Q: The target is a bacterial nucleotidyltransferase domain-containing protein: MGESSTSPTIVSRWLQSLPALLRRRHVSAAYLFGSWARGDADALSDVDLIVVAPSTRPFVDRFRDYPELLRSPVGIDLLIYTPEEFSRERRRNRFVRHAVREARRLV

The starting binder is a nanobody: QVQLVESGGGLVQAGGSLRLSCAASGSIRYTFREGWYRQAPGKQRELVAAIISRRITKYADSVKGRFTLSRDNAKNTVYLQMNSLKPEDTAVYYCNVVTLDSYWGQGTQVTVSS

How does it sit on the target?

A: With each chain numbered sequentially, without an antibody scheme, binder Y30 in CDR1 lies against target V74 and G75, and binder F32 against target F63, L70 and I76. Binder R33 reaches target V60, D61 and F63. CDR2 covers a hydrophobic patch of target F59, V60, L79 and F95 and meets the acidic D48 and D77. CDR3 rests on the target's helical F63 and L70. All structures and binding effects here are computed, not measured in a laboratory.

Q: Is the I52V variant a stronger or weaker binder than the starting design?

A: Stronger, by prediction. In CDR2, isoleucine touches target F59, V60 and L79, while valine keeps F59 and V60. The smaller side chain may fit more comfortably, though the contacts alone don't explain the gain. I52V is carried forward.

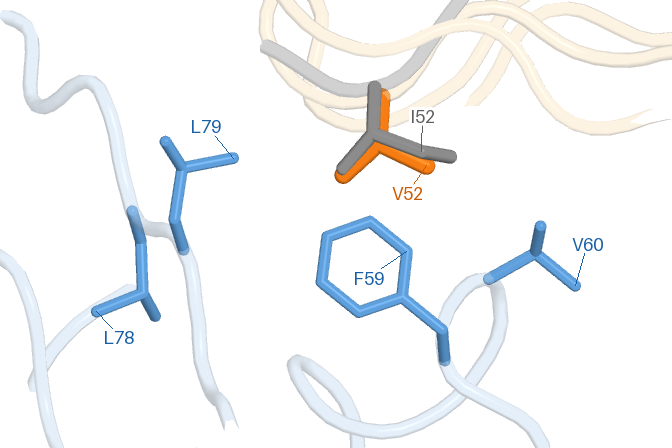
I52V, with the old side chain in gray, the new in orange, and target F59, V60, L78 and L79 in blue. Only one of the repeated predictions is pictured each time, with dashes for its possible hydrogen bonds; the text follows the consensus of the predictions, so the two can differ.

Q: Would R33Y be a step backward for this binder?

A: Yes, predicted binding worsens sharply. Arginine hydrogen-bonds to the backbone of target V60, lies against V60 and F63, and forms a salt bridge with D61, despite the nearby positive R64. Tyrosine cannot supply that salt bridge, but the variant has no reliable pose to confirm the cause.

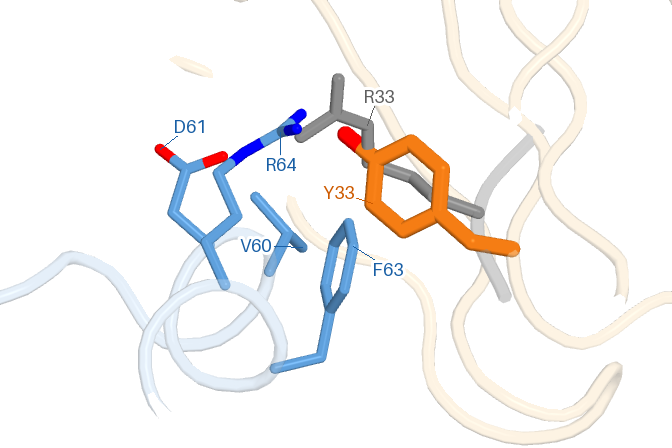
R33Y beside target V60, D61, F63 and R64.

Q: Gain, loss or no change from R55T?

A: A predicted loss. This CDR2 arginine pairs with target D48 and D77 and lays its long chain against L79 and F95. Threonine keeps only F95, so it is probably too short to serve this site.

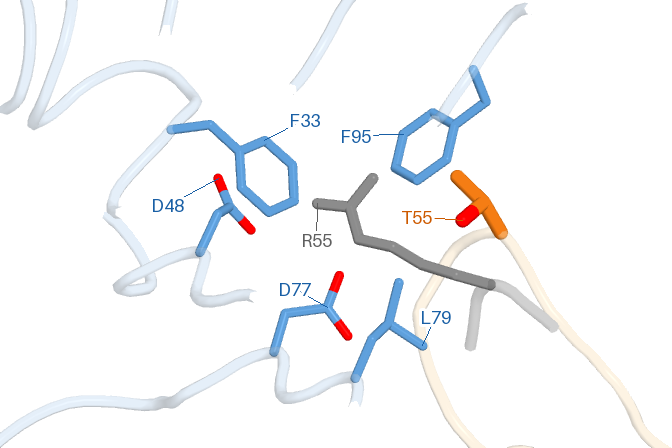
R55T with target D48, D77, L79 and F95.

Q: Is binding to the target enhanced by the S53L variant?

A: No, it is predicted to be greatly diminished. Serine in CDR2 sits against target D77 and hydrogen-bonds to the backbone of L78. The leucine variant cannot be placed with confidence; there may be too little room beside that strand.

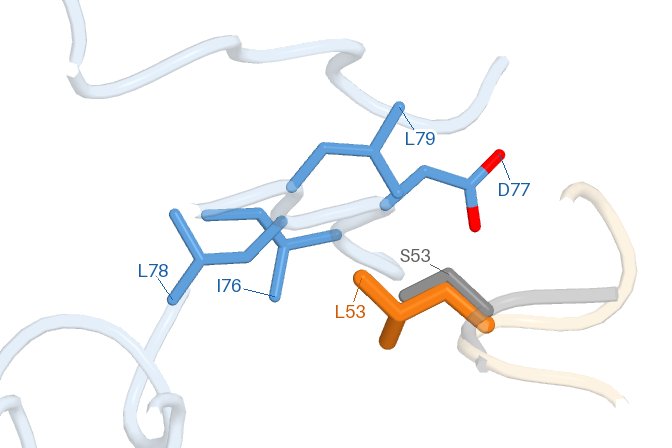
S53L next to target I76, D77, L78 and L79.

Q: Is S102D stronger or weaker than the best design so far?

A: Stronger, as modelled. Serine in CDR3 only grazes target R64, whereas aspartate forms a salt bridge with it. Giving this helical arginine an opposite charge likely explains the gain. S102D joins I52V.

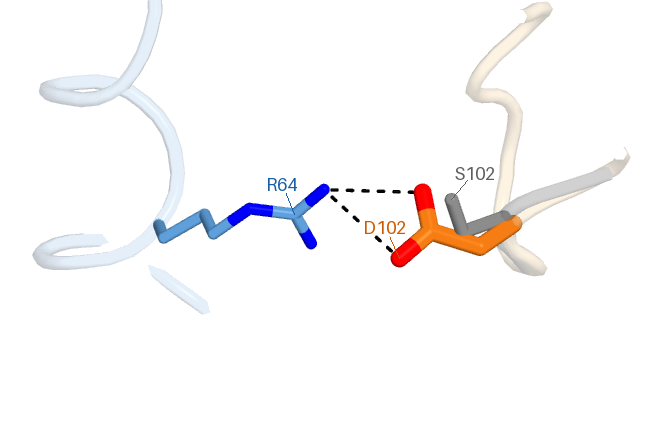
S102D and target R64.

Q: Would V52L/S53R/R54K be a step backward?

A: Yes, a large one in the predictions. Leucine adds target F63 to its contacts. Arginine at 53 gains a salt bridge with target D46 but gives up the L78 backbone bond. Binder R54, also in CDR2, pairs with target D46 and D77, while lysine finds no lasting partner. The lost polar contacts may outweigh the additions, but no substitution is isolated.

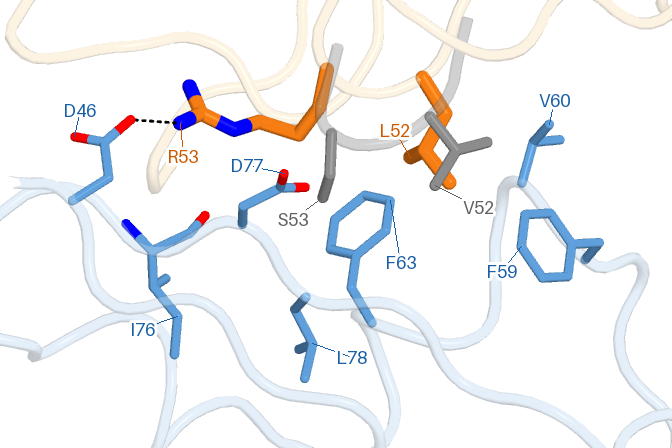
S53R and V52L among target D46, F59, V60, F63, D77 and L78.

Q: Gain, loss or no change from F32G?

A: A large predicted loss. The binder's ring fits against target F63, L70 and I76, while glycine hardly reaches F63. Binder Y30 also loses target G75. Removing the side chain probably leaves a gap and loosens CDR1.

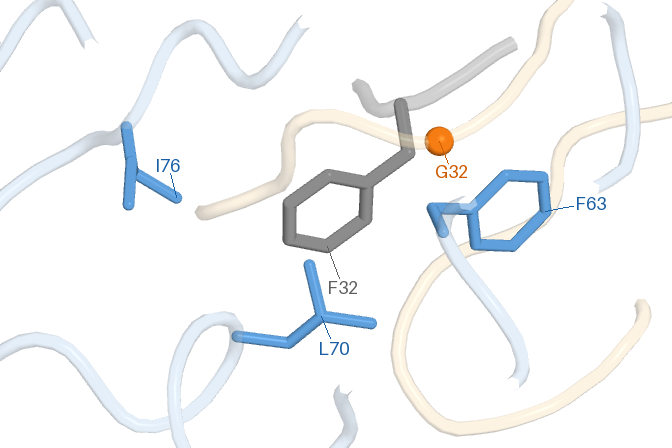
F32G with target F63, L70 and I76.

Q: Is binding enhanced by R33H?

A: No, computed binding is much diminished. Histidine preserves the backbone bond to target V60 and the packing against V60 and F63, but loses the D61 salt bridge. That points to the charge pair as an important part of arginine's contribution.

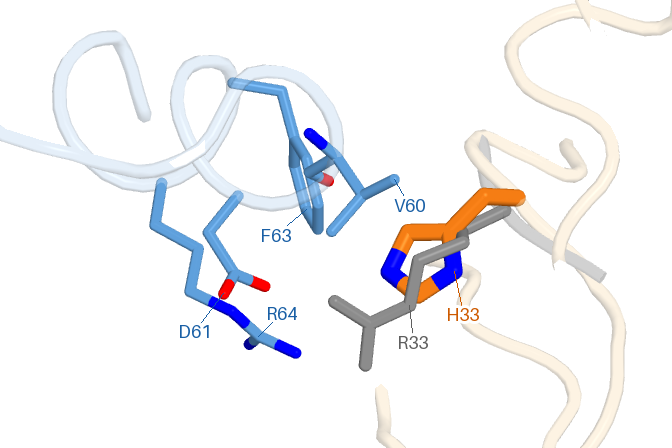
R33H near target V60, D61, F63 and R64.

Q: Does R55G make a stronger or weaker binder?

A: Far weaker, by prediction. The salt bridges to target D48 and D77 go, as does the L79 contact, and glycine only brushes F95. Threonine at least packs against F95, which may be why it costs less.

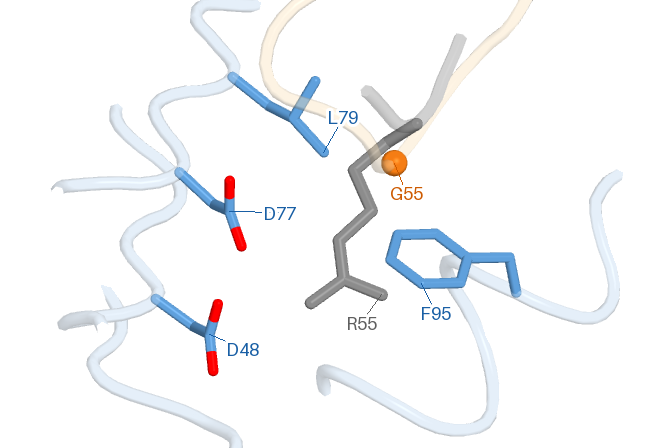
R55G beside target D48, D77, L79 and F95.

Q: Would R33I be a step backward?

A: Yes, modelled binding worsens greatly. Isoleucine still touches target V60 and F63, but makes neither the backbone bond nor the D61 salt bridge, and binder F32 loses target F63. Hydrophobic contact alone seems insufficient here.

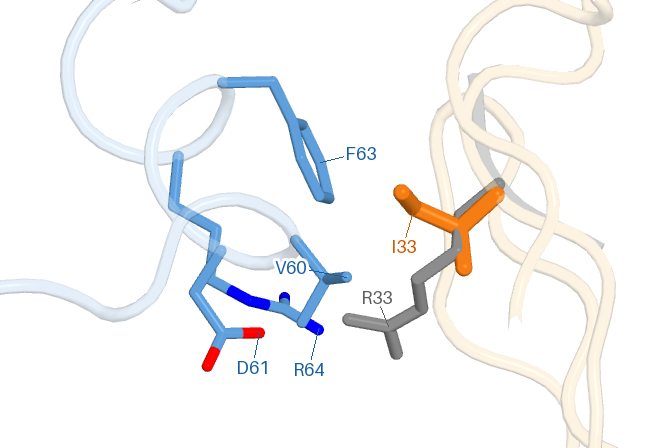
R33I with target V60, D61, F63 and R64.

Q: Gain, loss or no change from Y30N/F32Q/R54Q?

A: A predicted gain. Asparagine keeps tyrosine's contacts with target G75 and I76, including the I76 backbone bond, but lets go of D77. Glutamine at 32 still lies against target F63 and L70, and trades packing on I76 for a hydrogen bond to its backbone. Glutamine at 54 gives up the salt bridges to target D46 and D77. The new backbone bond may help, though the credit can't be divided. All three substitutions are carried forward.

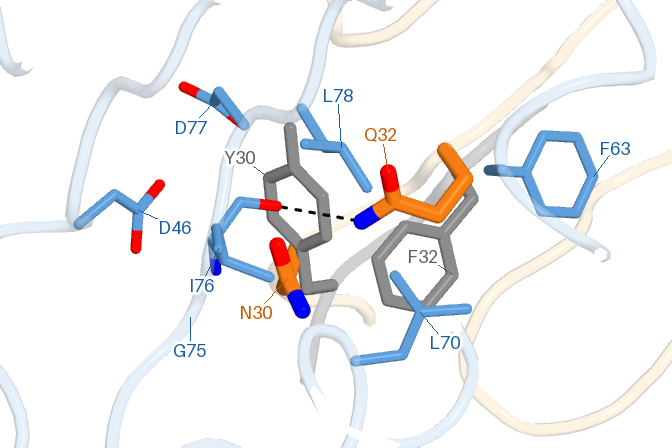
Y30N and F32Q among target F63, L70, G75, I76 and D77.

Q: Is binding enhanced by S53Y/Q54H/D102Q?

A: No, it is predicted to fall steeply. Tyrosine spreads onto target F33 and F95 and bonds to D48, but loses the L78 backbone bond. Histidine bonds to target D77, and glutamine reduces the R64 salt bridge to a hydrogen bond. Although CDR1 and CDR3 gain contacts elsewhere, binder R33 loses its backbone bond to target V60, binder L47 leaves that valine, and binder R55 loses target D48. The added bulk may shift the binder off its anchors.

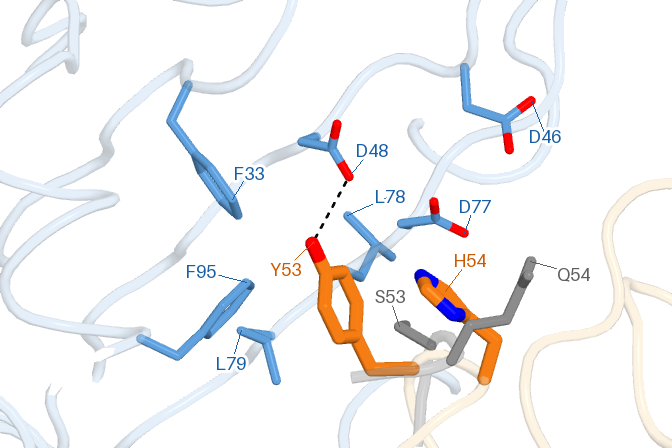
S53Y and Q54H with target F33, D48, D77, L78 and F95.

Q: Is R33F stronger or weaker than the best design so far?

A: Much weaker, as computed. Phenylalanine covers target V60 and F63 without arginine's backbone bond or D61 salt bridge. Binder Q32 picks up a bond to the backbone of target L78, apparently too little to compensate.

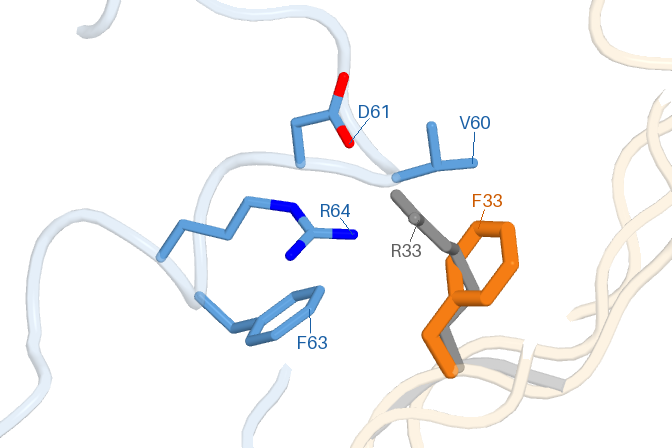
R33F next to target V60, D61, F63 and R64.

Q: Would V52F/T99Y/L100Y be a step backward?

A: Yes, predicted binding is far worse. Beforehand, binder V52 nestles against target F59, V60 and L79, while in CDR3, L100 rests on target L70 and T99 skims it. The aromatic replacements may crowd the interface, but their placement is too uncertain to tell.

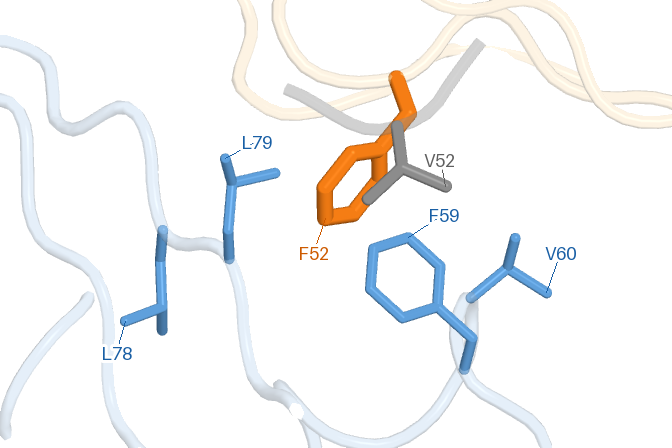
V52F with target F59, V60, L78 and L79.

Q: Gain, loss or no change from N30H/R33L/D102E?

A: A loss, as modelled. Histidine adds hydrogen bonds to target D46 and D77, glutamate keeps the R64 salt bridge, and binder Q32 moves its backbone bond from target I76 to L78. Leucine retains only target F63 among arginine's partners. Losing binder R33 probably hurts, with the other changes perhaps softening the cost.

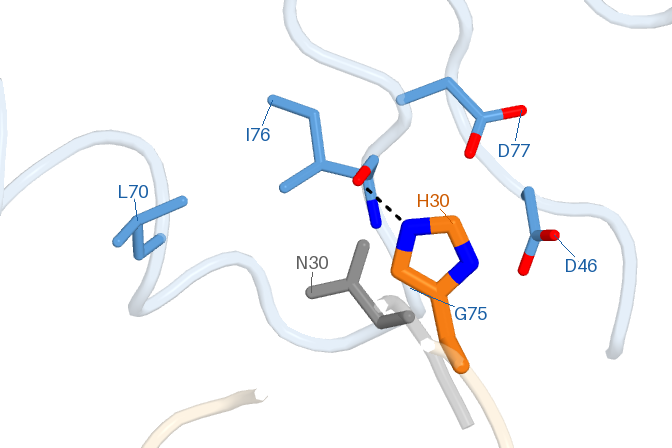
N30H beside target D46, G75, I76 and D77.

Q: Is binding enhanced by R33Y/A50D/V52I?

A: No, it is expected to be greatly diminished, and no dependable pose emerges. Binder R33's link to target D61 is removed, a charge replaces a CDR2 alanine at the edge of target V60, and isoleucine returns to 52. R33Y is very damaging alone, so it could be enough to explain this.

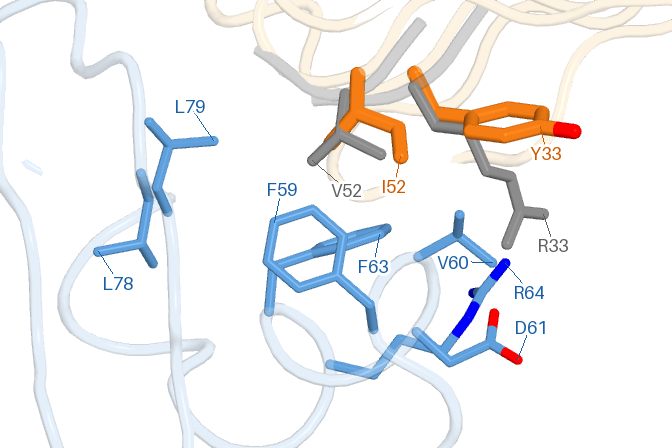
R33Y and V52I among target F59, V60, D61, F63 and L79.

Q: Does R33D make a stronger or weaker binder?

A: Far weaker in the predictions. Aspartate keeps only target F63, and binder I56 loses target F95. An acid cannot pair with target D61 and may be repelled by it.

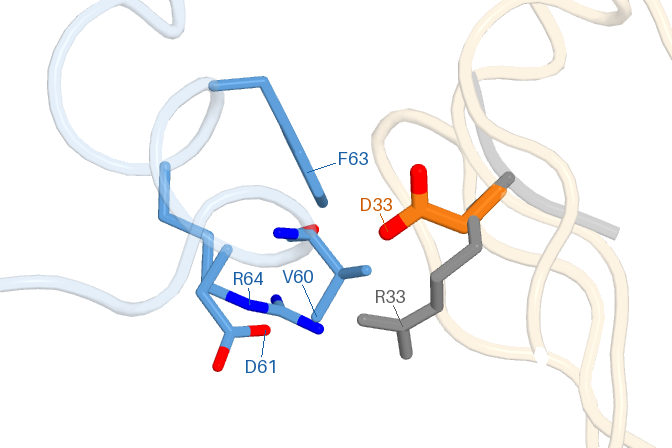
R33D near target V60, D61, F63 and R64.

Q: Would R55M/K58V/D102Q be a step backward?

A: No, predicted binding more or less stands still. Methionine loses the salt bridges to target D48 and D77 but lies against F33, D77, L79 and F95. Valine in CDR2 keeps lysine's contacts with target F59 and V60, glutamine holds target R64 by a hydrogen bond instead of a salt bridge, and binder R33 slips off target F63. Methionine's packing may offset the lost charge pairs. These substitutions are not kept.

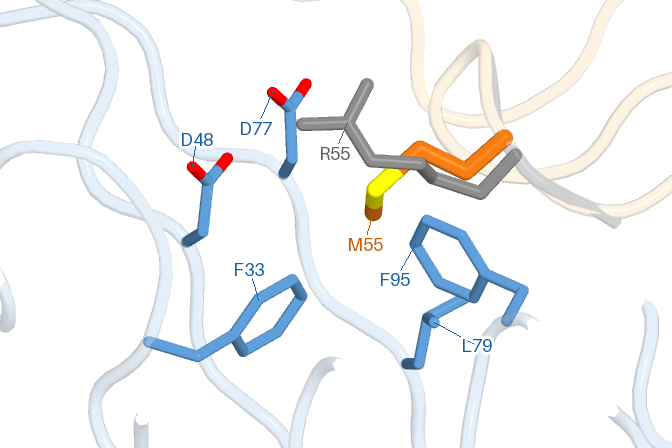
R55M with target F33, D48, D77, L79 and F95.

Q: Gain, loss or no change from V52I/S53L/V98Q?

A: A large predicted loss. The substitutions enlarge binder V52 at the hydrophobic patch, replace the serine bonded to target L78, and make CDR3's contact with target F63 polar. The new contacts can't be trusted, but S53L is a plausible cause, given its effect alone.

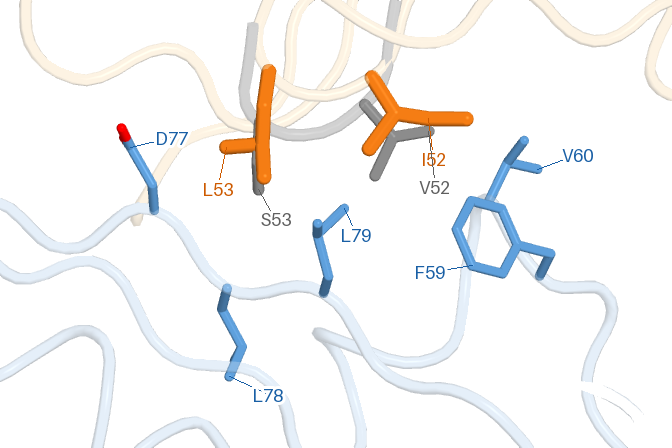
V52I and S53L beside target F59, V60, D77, L78 and L79.

Q: Which design is best overall?

A: The one carrying Y30N/F32Q/I52V/R54Q/S102D, which has a confidently modelled interface and is predicted to bind far better than the start: QVQLVESGGGLVQAGGSLRLSCAASGSIRNTQREGWYRQAPGKQRELVAAIVSQRITKYADSVKGRFTLSRDNAKNTVYLQMNSLKPEDTAVYYCNVVTLDDYWGQGTQVTVSS

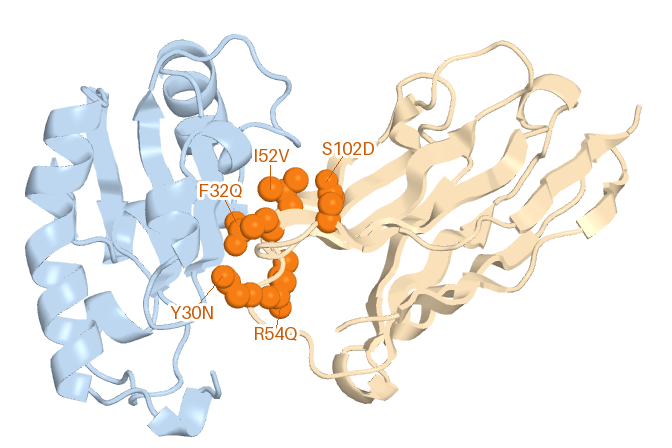
The final complex, with the target in pale blue, the binder in pale orange and the side chains changed from the start as orange spheres.

Q: What does this target want from a binder?

A: The predictions most clearly favor arginine at binder position 33, pairing with target D61 and bonding to the V60 backbone. Every variant that replaces it fares worse. They also favor a small serine at 53, bonded to the backbone of target L78, and aspartate at 102, facing target R64. Position 55 seems to need a long side chain reaching target L79 and F95: arginine serves, and methionine is tolerated in one combination.

Valine is favored at binder position 52, sharing the target's hydrophobic patch with binder I56 and K58. In CDR1, N30 and Q32 combine packing with bonds to the backbone of target I76, though their benefit is seen only together with binder Q54.

The changes to avoid are replacing R33, cutting 32 to glycine, shortening 55, and, judging partly from combined substitutions, adding bulk at 52 or 53. Extra contacts are not predicted to pay when they come at the expense of the bonds made by binder R33 and S53.